# Designing an antibody Fv against a bacterial DUF3791 domain-containing protein

An aspartate stood out in the binding site of this bacterial DUF3791 domain-containing protein. It lay in a loop, flanked by valine and methionine side chains and by glutamate-rich helices, and both chains of the starting antibody reached it.

Target sequence: MNANPILLQKKYARVIEAFAQKAGLTLDNALDYFYHSEVYRLVREGVSDMHCMSDAYLADELMEEYQNG

Starting design: VH: QVKLVESGGGVVQPGRSLRLSCEASGFTYRPYFTHWVRQAPGKGLEWVAVIDHKGTKKYYADSVKGRFTISRDNSKNTVFMQMDSLRAEDTAVYYCHRFVSTGEGVFDYWGQGTLVTVSS VL: DIQMTQSPSTLSASVGDRVTITCRASQSIDNYLAWYQQKAGKAPKLLIYKADELLSGVPSRFSGSGSETDFTLTISSLQPDDVATYYCQQTYPIPRTFGQGTKVEIK

Predicted starting complex, target first:
């Protein structure tokens, strides 16, 4: 269950780490980008099925957002 | 105007195939997922399948797994469901459905449905 | 797969009555539960998501509550326009299973 704040925070940390690796960013910069991203908003809101997706899927979506913006 | 329109329903014999289409128009926000939901005559709603915006994540209800294939053609704004090895229990109205969140609200969109009848 | 069990299957009440429909999940779904209204011959319509969040335009007599496995849809004062079948749906793990439905009628 991913609405629990602690479980969500752990999931966010894993997504941020994967994104940082893909993008060649520091963890601090990756963290800052994630929390301002559309990917974060969708996962937080829990409505558009993004909250069900794997850490790898979300990191790939975040990377795509980063490359387009 | 945002809308979804299903087509491709009809009457077929058991063991035959049909292909359903769900054409989308008017969406200005990225719709990440599109679902198929069916309803047998006089019965409840049953979730059937989902596809993501890229067509790379696809999931199916156990009742249709191995027989139905969801796909999409983004150049046509259309999601498809290929239904093979049809059975009498697949008789239903088939809806496509999107459940989306924007920064300003939550919206659900349904087509009006397309009827599939599987009978000998 | 998570099974969703609704109760009752049918419900008959008078205009103005408080109506309660329950939905039970076979395992915890946190608050990822939606309620739909379906009138005869029409596509379903979302009323409530995340257990208690009303969509814009849904009358305030509708409310949702619950978490984990036990959820309730309440109509505080039943109106003729509320005659419909109501479905719950869990919206976290795929597959997105529905309850079997509750038909609400006016006596």
């Amino acid at each position: 269950m991913n609405a629990n704040p602690i479980l969500l925070q752990k999931k966010y940390a894993r997504v941020i780490e994967a994104f940082a690796q893909k993008a060649g960013l520091t963890l601090d910069n990756a963290l800052d980008y994630f929390y301002h991203s559309e990917v974060y908003r969708l996962v937080r809101e829990g409505v558009s099925d993004m909250h069900c997706m794997s850490d790898a899927y979300l990191a790939d979506e975040l990377m795509e957002e980063y490359q387009n913006g | 105007q945002v809308k979804l329109v299903e087509s491709g329903g009809g009457v077929v014999q058991p063991g035959r195939s049909l292909r359903l289409s769900c054409e989308a128009s008017g969406f200005t926000y990225r719709p990440y997922f599109t679902h198929w939901v069916r309803q047998a005559p006089g019965k409840g709603l049953e979730w059937v399948a989902v596809i993501d915006h890229k067509g790379t994540k696809k999931y199916y209800a156990d009742s249709v797994k191995g027989r139905f294939t969801i796909s999409r053609d983004n150049s046509k704004n259309t999601v498809f469901m290929q239904m093979d090895s049809l059975r009498a229990e697949d008789t239903a109205v088939y809806y496509c459905h999107r459940f989306v969140s924007t920064g300003e609200g939550v919206f659900d969109y349904w087509g009006q449905g397309t009827l599939v009848t599987v009978s000998s | 797969d998570i099974q969703m069990t609704q109760s009752p299957s049918t419900l008959s009440a008078s205009v103005g009555d408080r109506v309660t429909i329950t939905c039970r999940a076979s395992q915890s779904i946190d608050n990822y539960l939606a309620w739909y209204q379906q009138k005869a011959g029409k596509a379903p319509k979302l009323l409530i998501y995340k257990a208690d969040e009303l969509l814009s335009g849904v009358p305030s007599r509708f409310s949702g509550s619950g978490s984990e496995t036990d959820f309730t849809l309440t109509i505080s004062s039943l109106q003729p326009d509320d005659v419909a079948t109501y479905y719950c749906q869990q919206t976290y793990p795929i597959p997105r299973t529905f309850g079997q439905g509750t038909k609400v009628e006016i006596k």

Every structure here was predicted, and every change in binding was computed rather than measured. Numbering runs sequentially along each chain and follows no antibody scheme. Antibody residues carry the prefix VH or VL, and all others belong to the target. Each step mutated the working design, meaning the best one up to that point.

## Step 1: VH positions 29, 33, 101 and 103

VH Tyr29→Ala + VH Phe33→Met + VH Ser101→Thr + VH Gly103→Pro was predicted to impair binding severely and was discarded. Originally, VH Tyr29 hydrogen-bonded to Glu38 and Arg41, VH Phe33 lay against Asp49, Met50 and Met53, VH Ser101 bonded to Arg41 and Glu45, and VH Gly103 grazed Arg41. The variant could not be placed reliably on the target, so its contacts were unknown, and no single mutation could be blamed.

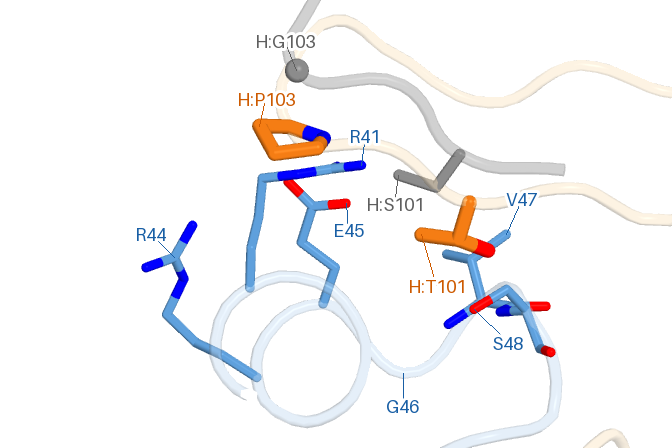
VH Ser101→Thr + VH Gly103→Pro is overlaid on the earlier pose near Arg41, Glu45 and Val47, with old side chains gray, new ones orange and target residues blue. Throughout, dashed lines are the polar contacts of just the one model drawn; the discussion ignores those that don't recur across predictions.

## Step 2: VH position 53 and VL position 92

VH His53→Thr + VL Tyr92→Asn left computed binding about level and was not kept. In CDR-H2, threonine preserved the histidine's hydrogen bond to Glu61, while VL residue 92 stayed at the fringe of His51 and Cys52. Gains and losses elsewhere may have balanced: VH Arg30 acquired a salt bridge to Glu38, for example, while VH Tyr32 left Leu42 and Met50.

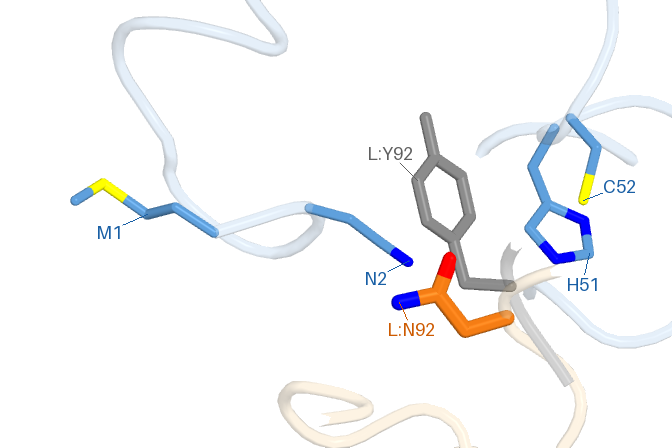
VL Tyr92→Asn is shown with target His51 and Cys52.

## Step 3: VH positions 53 and 59

With VH His53→Tyr + VH Tyr59→Phe, expected affinity hardly moved, and the starting design stayed. VH Tyr53 hydrogen-bonded to Glu64 as well as Glu61, and VH Phe59 settled against Met53, which the old ring had only brushed. These added contacts brought no evident benefit.

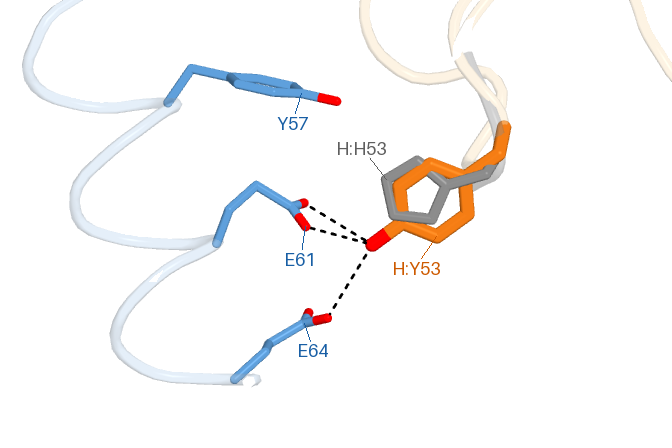
VH His53→Tyr is shown with target Tyr57, Glu61 and Glu64.

## Step 4: VH position 99

VH Phe99→Leu was computed to be favorable and entered the working design. This CDR-H3 residue rested on Val47 both before and after, while VH Ser101 lost its own contact with that valine. A smaller aliphatic side chain may have fitted Val47 more comfortably than a ring, though the contacts alone did not explain the gain.

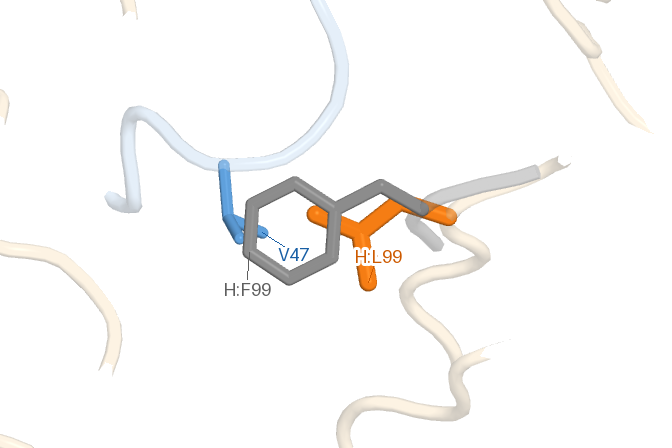
VH Phe99→Leu is shown beside target Val47.

## Step 5: VH position 103

VH Gly103→Arg was computed to be neutral and was set aside. Where glycine had skimmed Arg41, arginine formed a salt bridge to Glu38 but also lay against the positively charged Arg41. Attraction and repulsion plausibly cancelled.

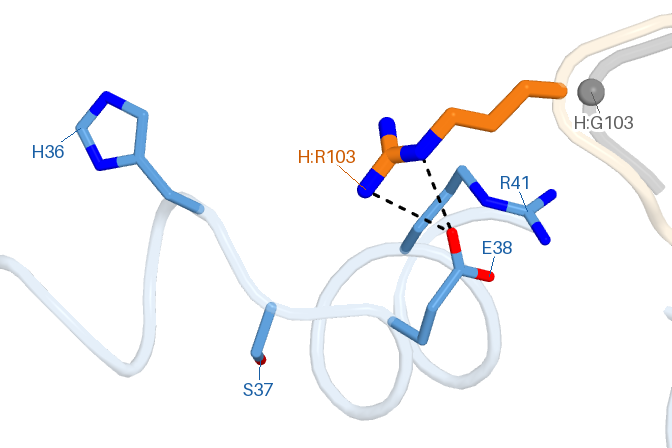
VH Gly103→Arg is shown with target Glu38 and Arg41.

## Step 6: VH position 102 and VL position 94

After VH Thr102→Phe + VL Ile94→Gly, computed binding went down sharply, and the pair was dropped. VH residue 102 lost its backbone hydrogen bond to Arg41, and the new ring made little contact in return. In CDR-L3, glycine gave up the isoleucine's packing against Cys52 and may have loosened the loop. Either mutation could have been responsible.

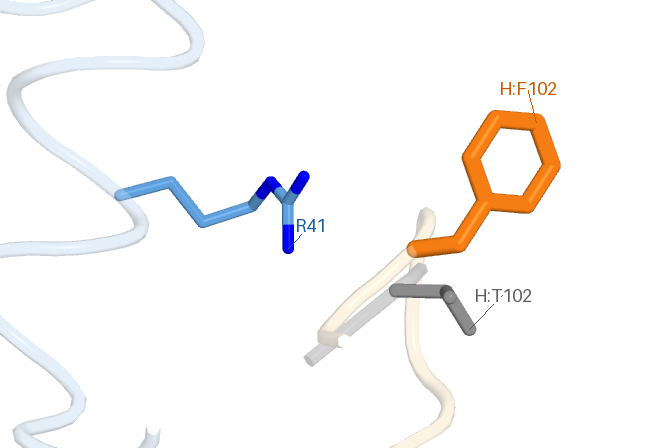
VH Thr102→Phe is shown beside target Arg41.

## Step 7: VH positions 99 and 102

The VH Leu99→Tyr + VH Thr102→Trp variant was expected to be a weaker binder and was rejected. Tyrosine still met Val47, but tryptophan, like phenylalanine before it, lacked the backbone bond to Arg41. A new salt bridge from VH Glu104 to Arg44 did not rescue the variant. Aromatic bulk may have been unwelcome at either position.

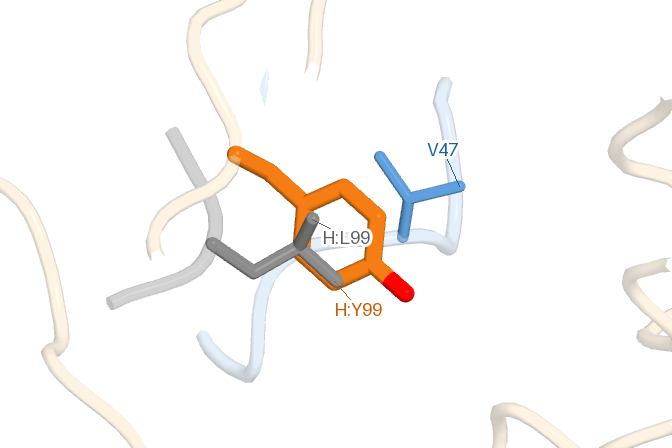
VH Leu99→Tyr is shown beside target Val47.

## Step 8: VH position 101 and VL position 92

VH Ser101→Ala + VL Tyr92→Leu was expected to reduce affinity greatly and was not adopted. Alanine retained the backbone bond to Arg41 but, having no hydroxyl, lost the side-chain hydrogen bonds to Arg41 and Glu45. VL Tyr92 had by now been lying against His51 and Cys52, which leucine scarcely reached. A hydroxyl can both accept from arginine and donate to glutamate, making its loss a plausible cause, although it was not tested alone.

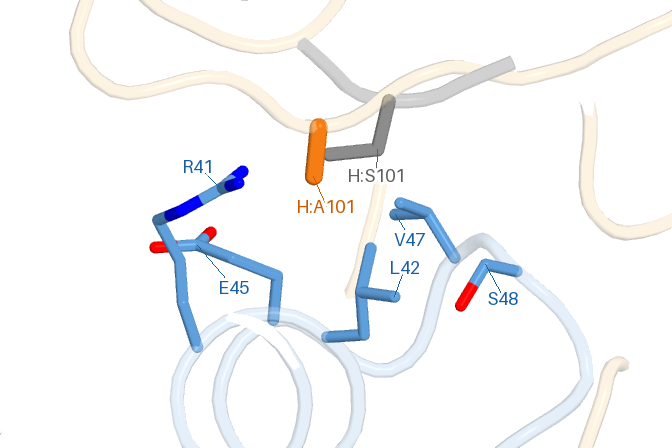
VH Ser101→Ala is shown with target Arg41, Glu45 and Val47.

## Step 9: VH position 52

VH Asp52→Ala was predicted to impair binding, so the aspartate stayed. Alanine still touched Tyr57 but could not hydrogen-bond to it. Since this CDR-H2 mutation came alone, it suggested that the polar bond mattered beyond simple packing.

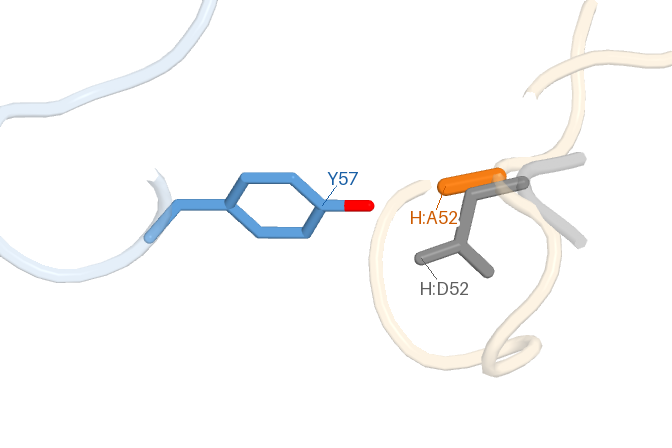
VH Asp52→Ala is shown beside target Tyr57.

## Step 10: VH positions 31 and 103

With VH Pro31→Ile + VH Gly103→Arg, computed binding went up, and both were carried forward. The proline in CDR-H1 had made no lasting contact, whereas isoleucine reached the hydrophobic side chains of Leu42 and Met50. The arginine found no stable partner in this model and had been neutral alone in step 5, so the isoleucine probably supplied the gain.

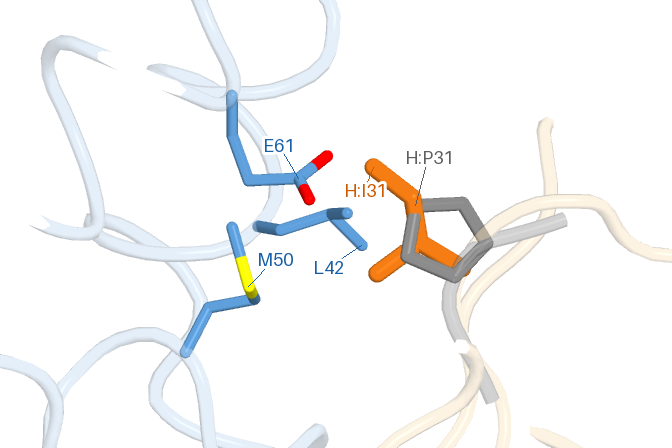
VH Pro31→Ile is shown with target Leu42, Met50 and Glu61.

## Step 11: VH position 33

VH Phe33→His was computed to be unfavorable and was discarded. Phenylalanine had spanned Ser48, Asp49, Met50 and Met53, but histidine held only Asp49. The smaller, more polar ring was presumably a poor match for the methionines.

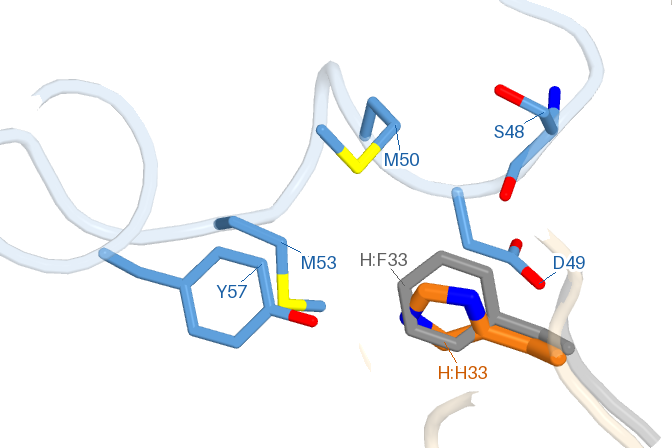
VH Phe33→His is shown with target Ser48, Asp49, Met50 and Met53.

## Step 12: VL position 31

VL Asn31→Asp was predicted to leave binding essentially unchanged and was not retained. Neither side chain engaged the target consistently from this CDR-L1 position, so the added charge probably had little to act on.

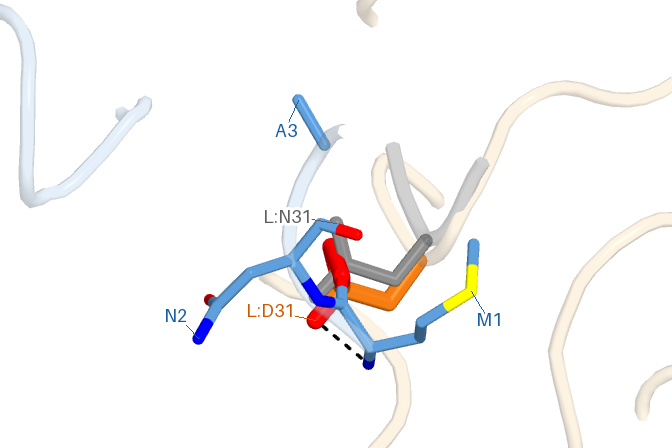
VL Asn31→Asp is shown with target Met1, Asn2 and Ala3.

## Step 13: VH position 57

VH Lys57→Thr gave about the same computed binding, and the working design kept its lysine. That side chain had leaned on Tyr57, while threonine only grazed Tyr57 and Met53. The lost packing apparently contributed little.

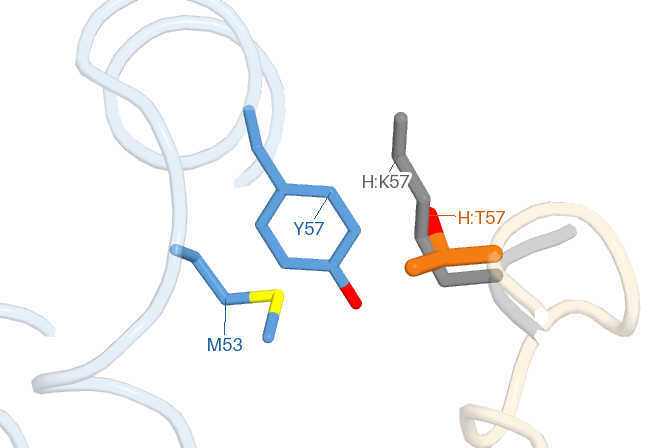
VH Lys57→Thr is shown with target Met53 and Tyr57.

## Step 14: VL positions 30, 55, 94 and 96

VL Asp30→Ser + VL Leu55→Phe + VL Ile94→Phe + VL Arg96→Lys was expected to enhance affinity, and all four joined the working design. In CDR-L3, VL Phe94 covered Asp49 in addition to Cys52, and VL Lys96 maintained the arginine's salt bridge to Asp49. VL Ser30 lost a faint contact with Asn2, and VL residue 55 had no steady partner in either form. Broader packing around Asp49 was a reasonable explanation, but no mutation was isolated.

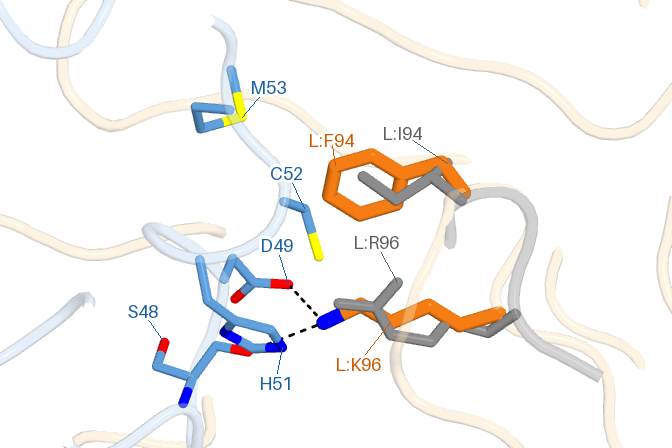
VL Arg96→Lys + VL Ile94→Phe is shown with target Asp49, His51 and Cys52.

## Step 15: VH position 102 and VL position 32

VH Thr102→Ile + VL Tyr32→Ser sent computed binding down and was rejected. VH Thr102 had drifted to the edge of Arg41, and isoleucine restored the backbone hydrogen bond. Serine, however, lost the tyrosine's packing against Gly46 and His51. The missing ring seemed the likelier cause, though the pairing left this uncertain.

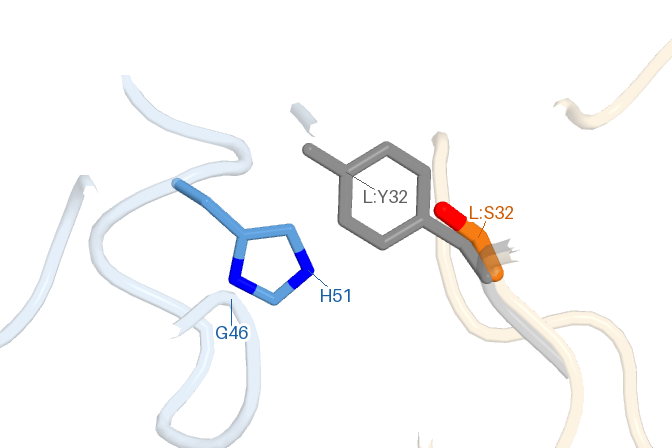
VL Tyr32→Ser is shown with target Gly46 and His51.

## The final design

The design from step 14 was the best overall: VH: QVKLVESGGGVVQPGRSLRLSCEASGFTYRIYFTHWVRQAPGKGLEWVAVIDHKGTKKYYADSVKGRFTISRDNSKNTVFMQMDSLRAEDTAVYYCHRLVSTREGVFDYWGQGTLVTVSS VL: DIQMTQSPSTLSASVGDRVTITCRASQSISNYLAWYQQKAGKAPKLLIYKADELFSGVPSRFSGSGSETDFTLTISSLQPDDVATYYCQQTYPFPKTFGQGTKVEIK

It carried VH Pro31→Ile + VH Phe99→Leu + VH Gly103→Arg + VL Asp30→Ser + VL Leu55→Phe + VL Ile94→Phe + VL Arg96→Lys. It was expected to be a much stronger binder than the start, and its interface was predicted with confidence. In this model, VH Arg103 again paired with Glu38 while lying close to Arg41.

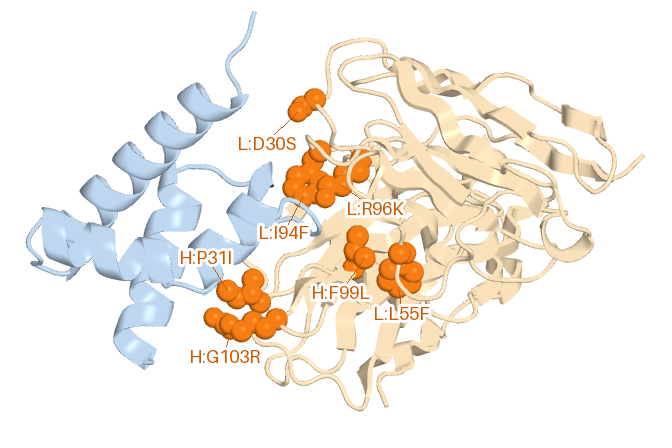
The final complex is shown with the target pale blue, the antibody pale orange and the mutated side chains as orange spheres.

## What this target wants from a binder

The predictions favored hydrophobic cover for the middle of the site: leucine at VH 99 on Val47, isoleucine at VH 31 on Leu42 and Met50, and phenylalanine at VH 33 across Met50 and Met53. Aromatic residues at VL 32, 92 and 94, around Gly46, His51 and Cys52, also appeared favored, though only through combined mutations.

Among polar contacts, the predictions favored aspartate at VH 52 for Tyr57 and, less certainly, serine at VH 101 for Arg41 and Glu45. The best design also kept VH His35 and a positive charge at VL 96 against Asp49, and VH Lys54 against Glu61 and Glu64, although removing these interactions was never tested.

The changes to avoid, by prediction, were histidine at VH 33, alanine at VH 52 and probably aromatic rings at VH 99 or 102. Extra polar bonds to the outlying Glu38 and Glu64 did not reliably raise computed binding.